An arginine on one of the target's helices stood out at this site, within reach of both the framework and the CDR2 region of the binder. The target was a bacterial TfoX N-terminal domain-containing protein, and the binder was a nanobody (VHH) of 115 residues.

Target sequence: MPYDEQLARRVRPLMALRRGFSEKKMFGGVAYFLDGNLCVGVSKDSLIVRVGLDAYEAALREPHVTTFGPVKRVMRGWVLVCPGGLEQLGSIRSWVERGVEFVETLPPK

Starting nanobody: QLQLVESGGGLVQAGGSMRLSCAASRNIVLLSMGWHRQAPGKQRELVAKIAGDLLVYADSVKGRFTISRDNTKNTVYLQMNSLKVEDTAVYYCAAIVYENFRTYWGQGTQVTVSS

Folding the sequences together gives this model.
Amino acid sequence: MPYDEQLARRVRPLMALRRGFSEKKMFGGVAYFLDGNLCVGVSKDSLIVRVGLDAYEAALREPHVTTFGPVKRVMRGWVLVCPGGLEQLGSIRSWVERGVEFVETLPPK
Amino acid sequence: QLQLVESGGGLVQAGGSMRLSCAASRNIVLLSMGWHRQAPGKQRELVAKIAGDLLVYADSVKGRFTISRDNTKNTVYLQMNSLKVEDTAVYYCAAIVYENFRTYWGQGTQVTVSS
């Protein structure tokens, strides 16, 4: 499987009733958008979260979190939350809310 | 499949310095690597991380600790200066492999800072 459908089933309900929700297959997985801005994605068993530049360094301090994108051209403001960072109750919701918080500061596309 | 071997730990007096090394069993250019520590009865916490071209430090160690790497030796270093008793912990090397997003841990090395 190109991505963990069980993880996607846990993420999608946290996004689907929000204004401007849409979804698209991307990054070998699925990506969830708000008003045309990519917010959260699922790739393999990991969560991609757009936290923005201001929250970026703090997010990277968390265990199991690293940069997203090619190593030579990482996408600043985006993090990859690996499976160990999704194990605790409420972790997935917390990460989704961080992405939503940032993306809601962006103009619609 | 990735092995990480820490070395350089031991006993040091407060105010002293120590350098930890973490040798990886593969080329480290495409890894996100760093150091975590766990004091008795406490949760494991980040100390320092190299993520892409970014260096990330815990607030408690900024200005005292420096993370670096030598790609030719597949090794990441933690230089620890101005050590405090509070720095006493088992220090673990950690790496995230981008191809499978798995986190690998070393077995840890003890650092003990005496007053």
């Amino acid at each position: 499987m190109p991505y963990d459908e069980q993880l996607a089933r846990r993420v999608r309900p946290l996004m689907a009733l929000r204004r401007g929700f849409s979804e698209k297959k991307m990054f070998g997985g699925v990506a969830y958008f708000l008003d045309g801005n990519l917010c959260v994605g699922v790739s393999k068993d990991s969560l991609i979260v757009r936290v923005g530049l201001d929250a970026y360094e703090a997010a990277l301090r968390e265990p199991h979190v690293t940069t997203f994108g090619p190593v030579k051209r990482v996408m600043r403001g985006w993090v990859l939350v690996c499976p160990g960072g999704l194990e605790q109750l409420g972790s997935i919701r917390s990460w989704v809310e961080r992405g939503v918080e940032f993306v809601e500061t962006l103009p619609p596309k | 499949q990735l092995q990480l071997v820490e070395s350089g730990g031991g006993l040091v007096q407060a105010g002293g310095s120590m350098r930890l090394s973490c040798a990886a069993s593969r080329n480290i250019v495409l890894l996100s690597m760093g150091w975590h520590r766990q004091a008795p009865g406490k949760q494991r916490e980040l100390v320092a991380k190299i993520a892409g071209d970014l260096l990330v430090y815990a607030d408690s160690v900024k200005g005292r600790f420096t993370i670096s790497r030598d790609n030719t030796k597949n090794t990441v270093y933690l230089q620890m200066n101005s050590l405090k008793v509070e720095d006493t912990a088992v220090y673990y090397c950690a790496a995230i492999v981008y191809e499978n997003f798995r986190t690998y841990w070393g077995q840890g090395t003890q650092v003990t800072v005496s007053s």

All structures and binding effects described here were predicted by computation, and none is an experimental finding. Residues are numbered sequentially along each chain, without an antibody numbering scheme.

That arginine was target R61. In the starting design, CDR2 lay against its helix, CDR1 and CDR3 met the target loop that follows, and CDR3 also reached a patch around target K44, S46 and L80.

## Candidate 1: Y98Q

When Y98Q was introduced, the predicted complex was weaker, and the starting design remained the running best. In CDR3, Y98 had hydrogen-bonded to target T66 and T67 and rested against target T66 and V71. Glutamine can also form hydrogen bonds but lacks the ring's broad surface. The variant could not be placed reliably, so the cause remained uncertain.

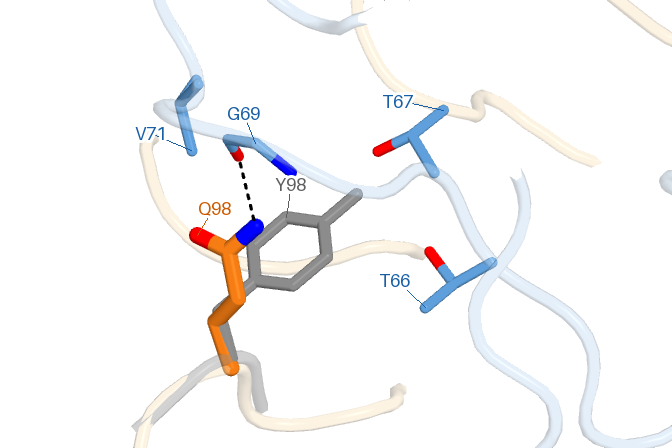
Y98Q is shown with the old side chain in gray, the new one in orange, and target T66, T67, G69 and V71 in blue. The close-ups each come from a single predicted structure, whose polar contacts are dashed; a bond that most other predictions lack is treated as absent in the text.

## Candidate 2: V56N

The V56N variant showed far poorer predicted binding and was set aside. V56, in CDR2, had sat against E57, L60 and R61 of the target helix. No dependable structure emerged for the variant, but a polar amide plausibly suited this surface badly: leucine and the carbon stems of glutamate and arginine together offer a fairly greasy patch.

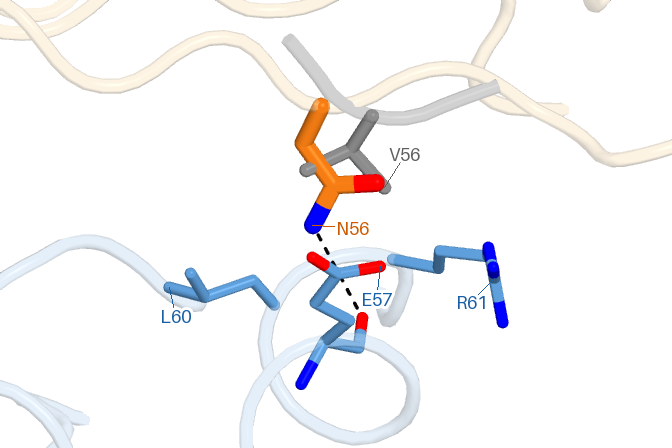
V56N is shown beside target E57, L60 and R61.

## Candidate 3: K49M

Taken alone, K49M was expected to leave the nanobody bound far less tightly than the running best, so lysine stayed. From CDR2, K49 had donated hydrogen bonds to the backbone of target L60, E62 and V65, where the helix gives way to a loop. Methionine has similar reach but no ammonium group to offer the carbonyl oxygens. That loss was the likely cause, although the variant's placement was uncertain.

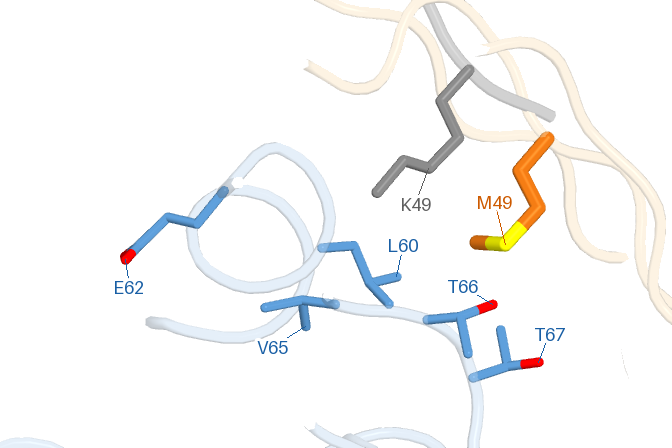
K49M appears with target L60, E62, V65, T66 and T67.

## Candidate 4: K49L

Here K49L sharply lowered predicted binding and was not kept. Leucine cannot replace lysine's hydrogen bonds to the target backbone either, and again no trustworthy arrangement was found. Similar losses with a flexible and a branched hydrophobic residue suggested that the position needed lysine's charged tip.

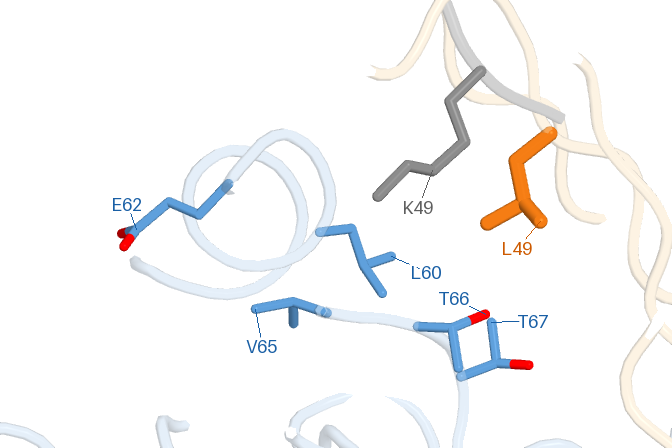
K49L is drawn near target L60, E62, V65, T66 and T67.

## Candidate 5: L54Y

L54Y yielded a binder predicted to grip about as firmly as the running best, which stayed unchanged. In CDR2, leucine had touched target Y56, while the larger tyrosine also reached target E57 and L60. The wider footprint brought no evident gain, a reminder that added contact need not mean added stability.

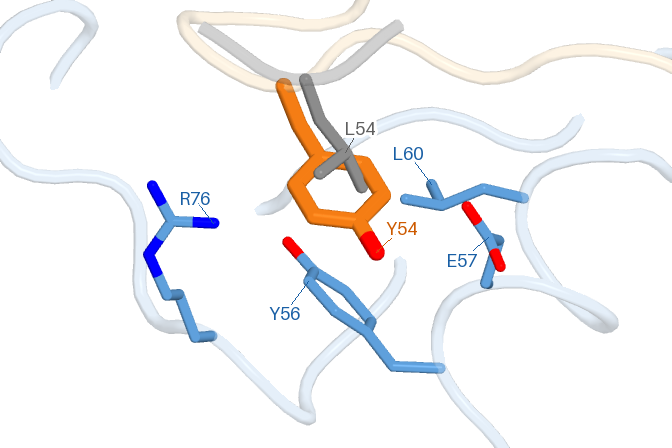
L54Y is shown with target Y56, E57, L60 and R76.

## Candidate 6: Y98N

When Y98N was introduced, the modelled complex was much weaker, and tyrosine was retained. No reliable structure showed what became of the contacts with target T66, T67 and V71. Asparagine is one carbon shorter than glutamine and fared worse, perhaps because it was even less able to reach the target loop.

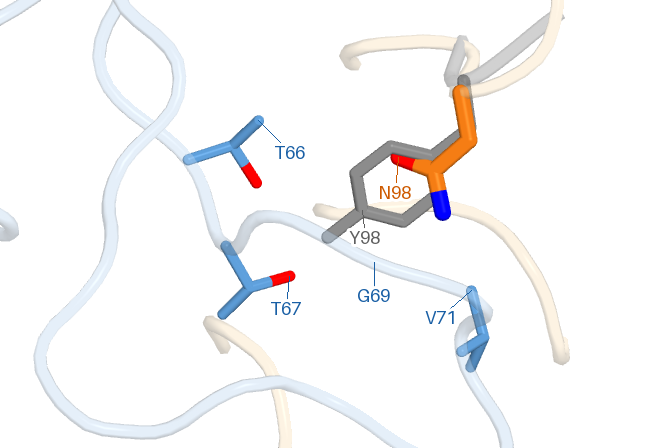
Y98N appears beside target T66, T67, G69 and V71.

## Candidate 7: V56G

The V56G variant showed far poorer computed binding and was dropped. Glycine removed the side chain that had leaned on target E57, L60 and R61, and it may also have loosened the binder's backbone. The binding geometry was unresolved, but together with V56N the result pointed to a need for nonpolar bulk.

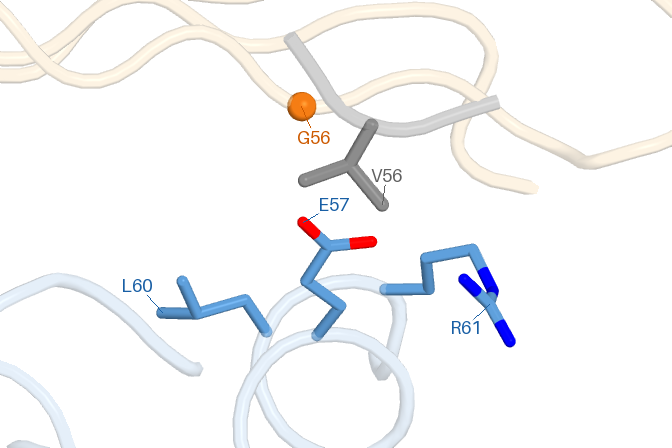
V56G is drawn with target E57, L60 and R61.

## Candidate 8: F101Q

Taken alone, the F101Q variant was predicted to bind more tightly than the running best, and it took over that role. In CDR3, phenylalanine had lain across target S43, K44, S46, L80 and C82. Glutamine still touched target K44, L80 and C82, and it added hydrogen bonds to target S46 and the backbone of target D45. Binder I96 lost its contact with target C82. The amide probably satisfied polar groups that the ring had only covered.

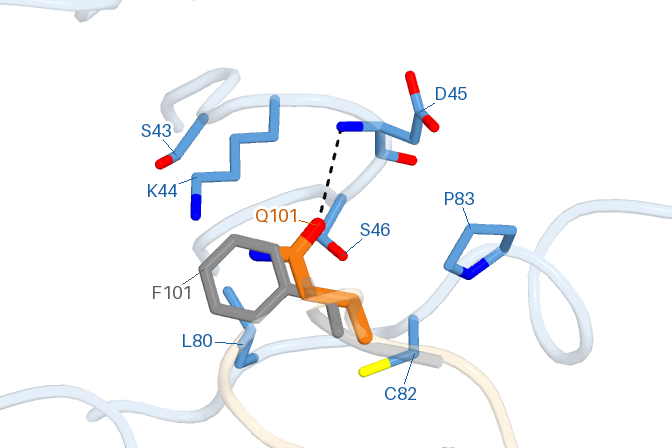
F101Q is shown among target S43, K44, D45, S46, L80, C82 and P83.

## Candidate 9: Y98P

Here Y98P lowered predicted binding relative to the F101Q design and was discarded. Proline gave up tyrosine's contacts with target T66, T67 and V71 and only grazed target K44. Binder E99 also lost its backbone hydrogen bond to target K44, and binder Q101 parted from target L80. Proline restricts the backbone, so it may have reshaped the neighbouring stretch of CDR3.

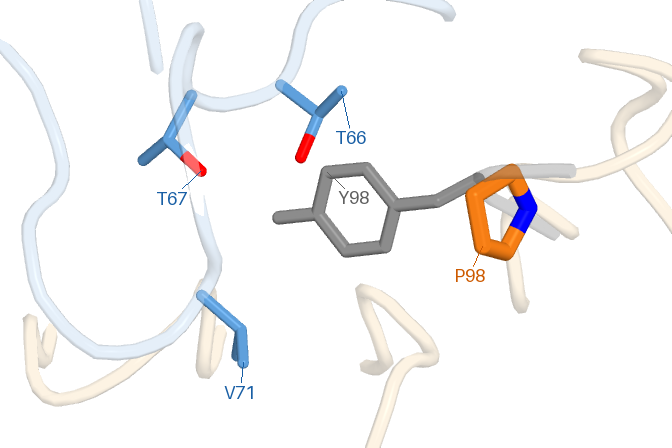
Y98P appears with target T66, T67 and V71.

## Candidate 10: S32N

S32N yielded a binder expected to grip far less firmly than the running best, so serine stayed. In CDR1, S32 had hydrogen-bonded to target T66, and asparagine kept that bond while pressing against the same residue. Binder Y98, however, lost its packing against target T66 and its hydrogen bonds to target T66 and T67, gaining only a contact with target G69. The larger side chain appeared to crowd its neighbour.

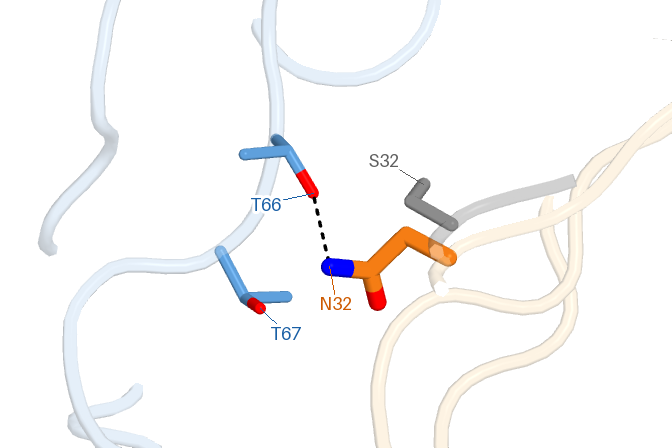
S32N is drawn beside target T66 and T67.

## Candidate 11: Y98W

When Y98W was introduced, the computed complex was far weaker, and the mutation was not carried forward. Tryptophan lay against target L80 and made none of tyrosine's contacts with target T66, T67 or V71. Being aromatic was evidently not enough, and the bulky, rigid indole may not have fitted along that loop.

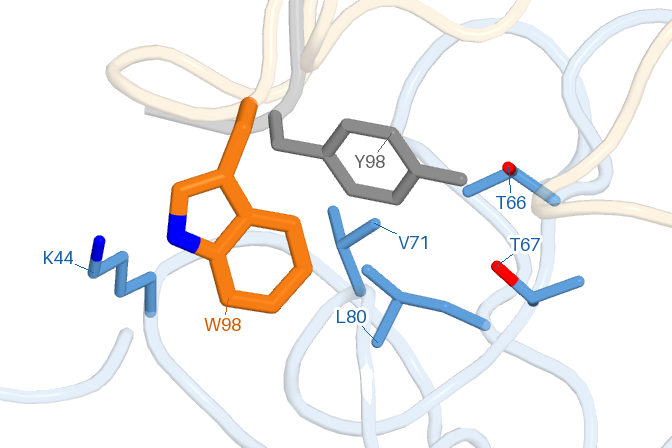
Y98W is shown with target K44, T66, T67, V71 and L80.

## Candidate 12: Q101V

The Q101V variant showed much poorer predicted binding, and glutamine was kept. Q101 had combined packing against target K44, L80 and C82 with hydrogen bonds to target D45 and S46. The variant had no dependable placement, but short, branched valine presumably lacked both glutamine's polar reach and phenylalanine's broad coverage.

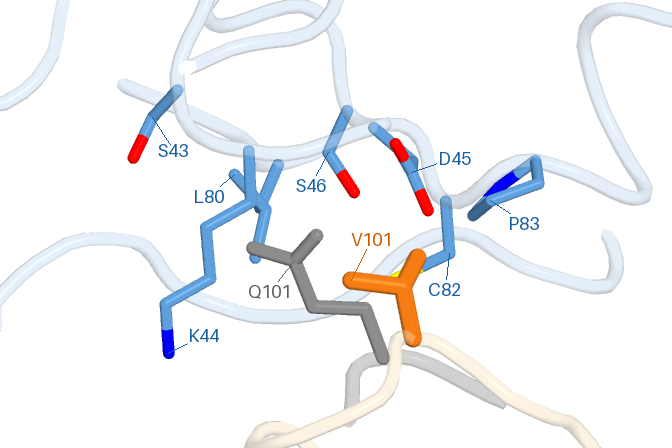
The Q101V variant is laid onto the earlier design's pose, beside target S43, K44, D45, S46, L80, C82 and P83.

## Candidate 13: V56L

Taken alone, V56L was predicted to tighten binding, and it joined F101Q in the running best. Valine had by then touched only target L60 and R61, whereas leucine also reached target E57. Binder L54 gained contacts with target L60 and T67, and binder Y98 replaced binder Q101 against target L80. Binder K49 lost its hydrogen bonds to the backbone of target L60 and E62. Fuller nonpolar coverage of the helix plausibly outweighed that loss, in keeping with the asparagine and glycine results.

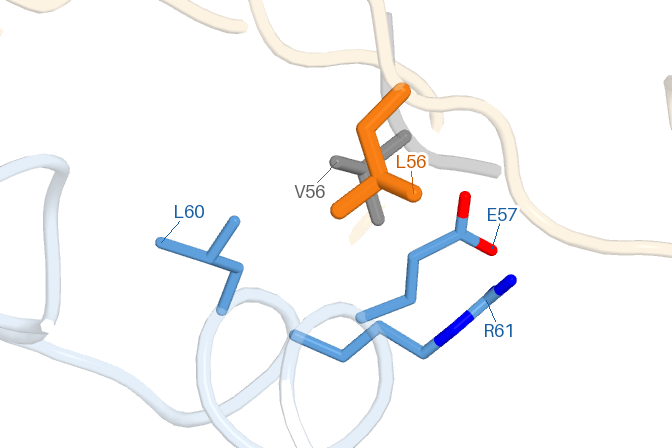
V56L appears beside target E57, L60 and R61.

## Candidate 14: L54I

Here L54I kept predicted binding about steady and was not adopted. Leucine had touched target L60 and T67, while its isomer settled against target Y56. Binder K49 regained its bonds to the backbone of target L60 and E62, and binder I96 met target V65, but the salt bridge from binder D59 to target R61 disappeared. These shifts may have roughly cancelled.

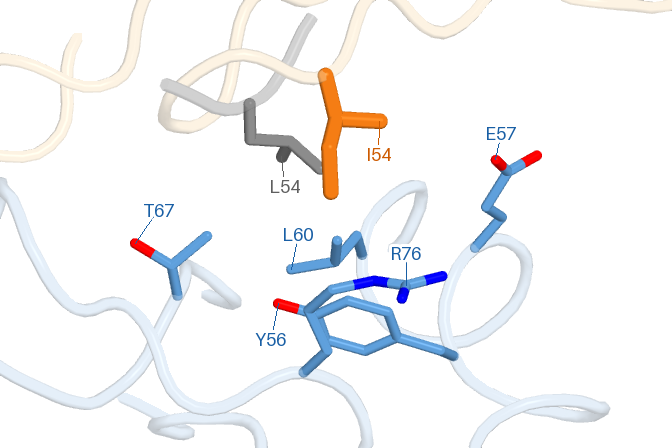
L54I is drawn with target Y56, E57, L60, T67 and R76.

## Candidate 15: S32N

S32N, now alongside V56L, yielded a binder modelled to grip far less firmly than the running best, and serine again stayed. Asparagine kept serine's hydrogen bond to target T66, packed against it and added a bond to target T67. Binder K49 regained its bond to target L60, and binder Q101 its contact with target L80. However, binder L54 left target L60 and T67, and binder Y57 lost its backbone hydrogen bond to target R61. In both backgrounds, extra bulk here seemed to disturb contacts elsewhere.

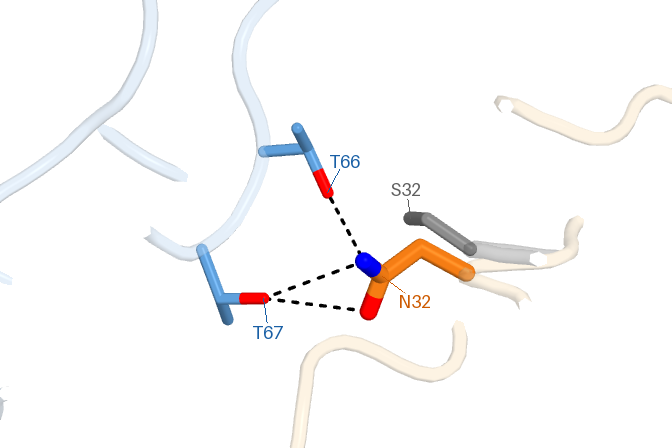
S32N is shown next to target T66 and T67.

## Candidate 16: Y98R

When Y98R was introduced, the predicted complex was tighter, and this candidate became the running best. Tyrosine had hydrogen-bonded to target T66 and T67 and touched target T66 and L80. Arginine instead bonded to the backbone of target G69. Binder K49 recovered its bonds to target L60 and E62, and binder A51 met target L60. Meanwhile, binder L54 left target L60 and T67, and binder D59 lost its salt bridge to target R61.

A long, flexible donor may have reached a carbonyl that the other residues tried here could not, although such mixed changes did not fully explain the gain.

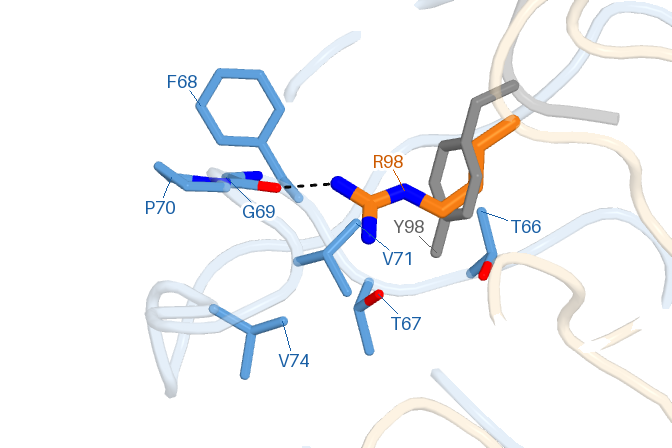
Y98R appears with target T66, T67, F68, G69, P70, V71 and V74.

## Candidate 17: Q101H

The Q101H variant showed essentially unchanged predicted binding, so glutamine remained. Histidine preserved the packing against target K44, S46 and C82 and the side-chain hydrogen bond to target S46. It gave up the bonds that glutamine by then made to the backbone of target S43, D45 and S46, but added contact with target L80. A polar ring apparently offered a fair exchange.

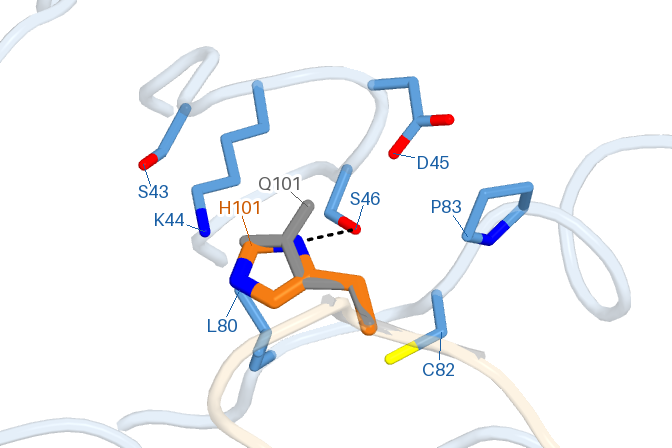
Q101H is drawn among target S43, K44, D45, S46, L80, C82 and P83.

## Candidate 18: L54I

Taken alone, L54I in the design carrying Y98R was expected to leave binding about as tight as before, and the running best stood. Leucine and isoleucine both rested against target Y56. As with tyrosine earlier, the exact shape of this side chain seemed to matter little.

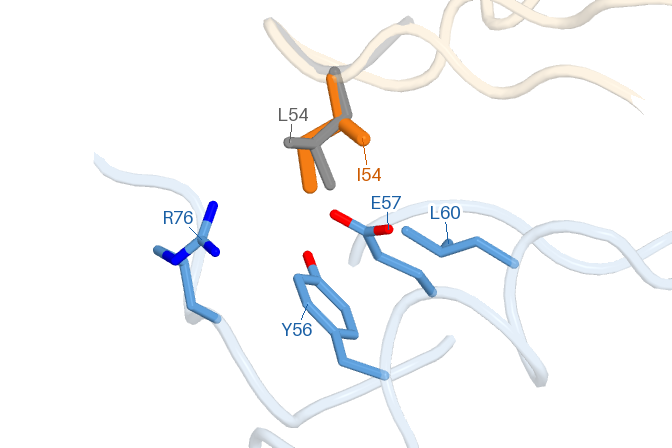
L54I is shown beside target Y56, E57, L60 and R76.

## The overall best and the target's preferences

The best design carried V56L, Y98R and F101Q. It was predicted to bind far better than the start, and its interface was modelled with confidence.

Final nanobody: QLQLVESGGGLVQAGGSMRLSCAASRNIVLLSMGWHRQAPGKQRELVAKIAGDLLLYADSVKGRFTISRDNTKNTVYLQMNSLKVEDTAVYYCAAIVRENQRTYWGQGTQVTVSS

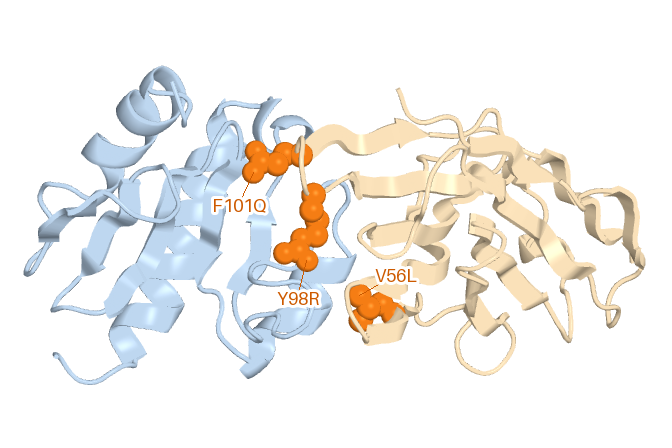
The whole final complex is shown with the target in pale blue, the binder in pale orange and the side chains that differ from the start as orange spheres.

Against the helix bearing target R61, the predictions favored nonpolar bulk at binder position 56, with leucine ahead of valine, and a lysine at binder position 49 to bond with the backbone at the helix's end. Along the following target loop, they favored a small serine at binder position 32 beside target T66, and an arginine at binder position 98 reaching target G69, with tyrosine next best. At the patch around target S46, they favored a residue at binder position 101 that could both pack and hydrogen-bond, either glutamine or histidine. Binder position 54 was tolerant, accepting leucine, isoleucine or tyrosine.

The binder changes to avoid, according to the predictions, were hydrophobic replacements for K49, glycine or asparagine at 56, asparagine at 32, valine at 101, and glutamine, asparagine, proline or tryptophan at 98. Overall, they favored nonpolar packing against the helix, combined with hydrogen-bond donors long enough to reach the target's exposed backbone.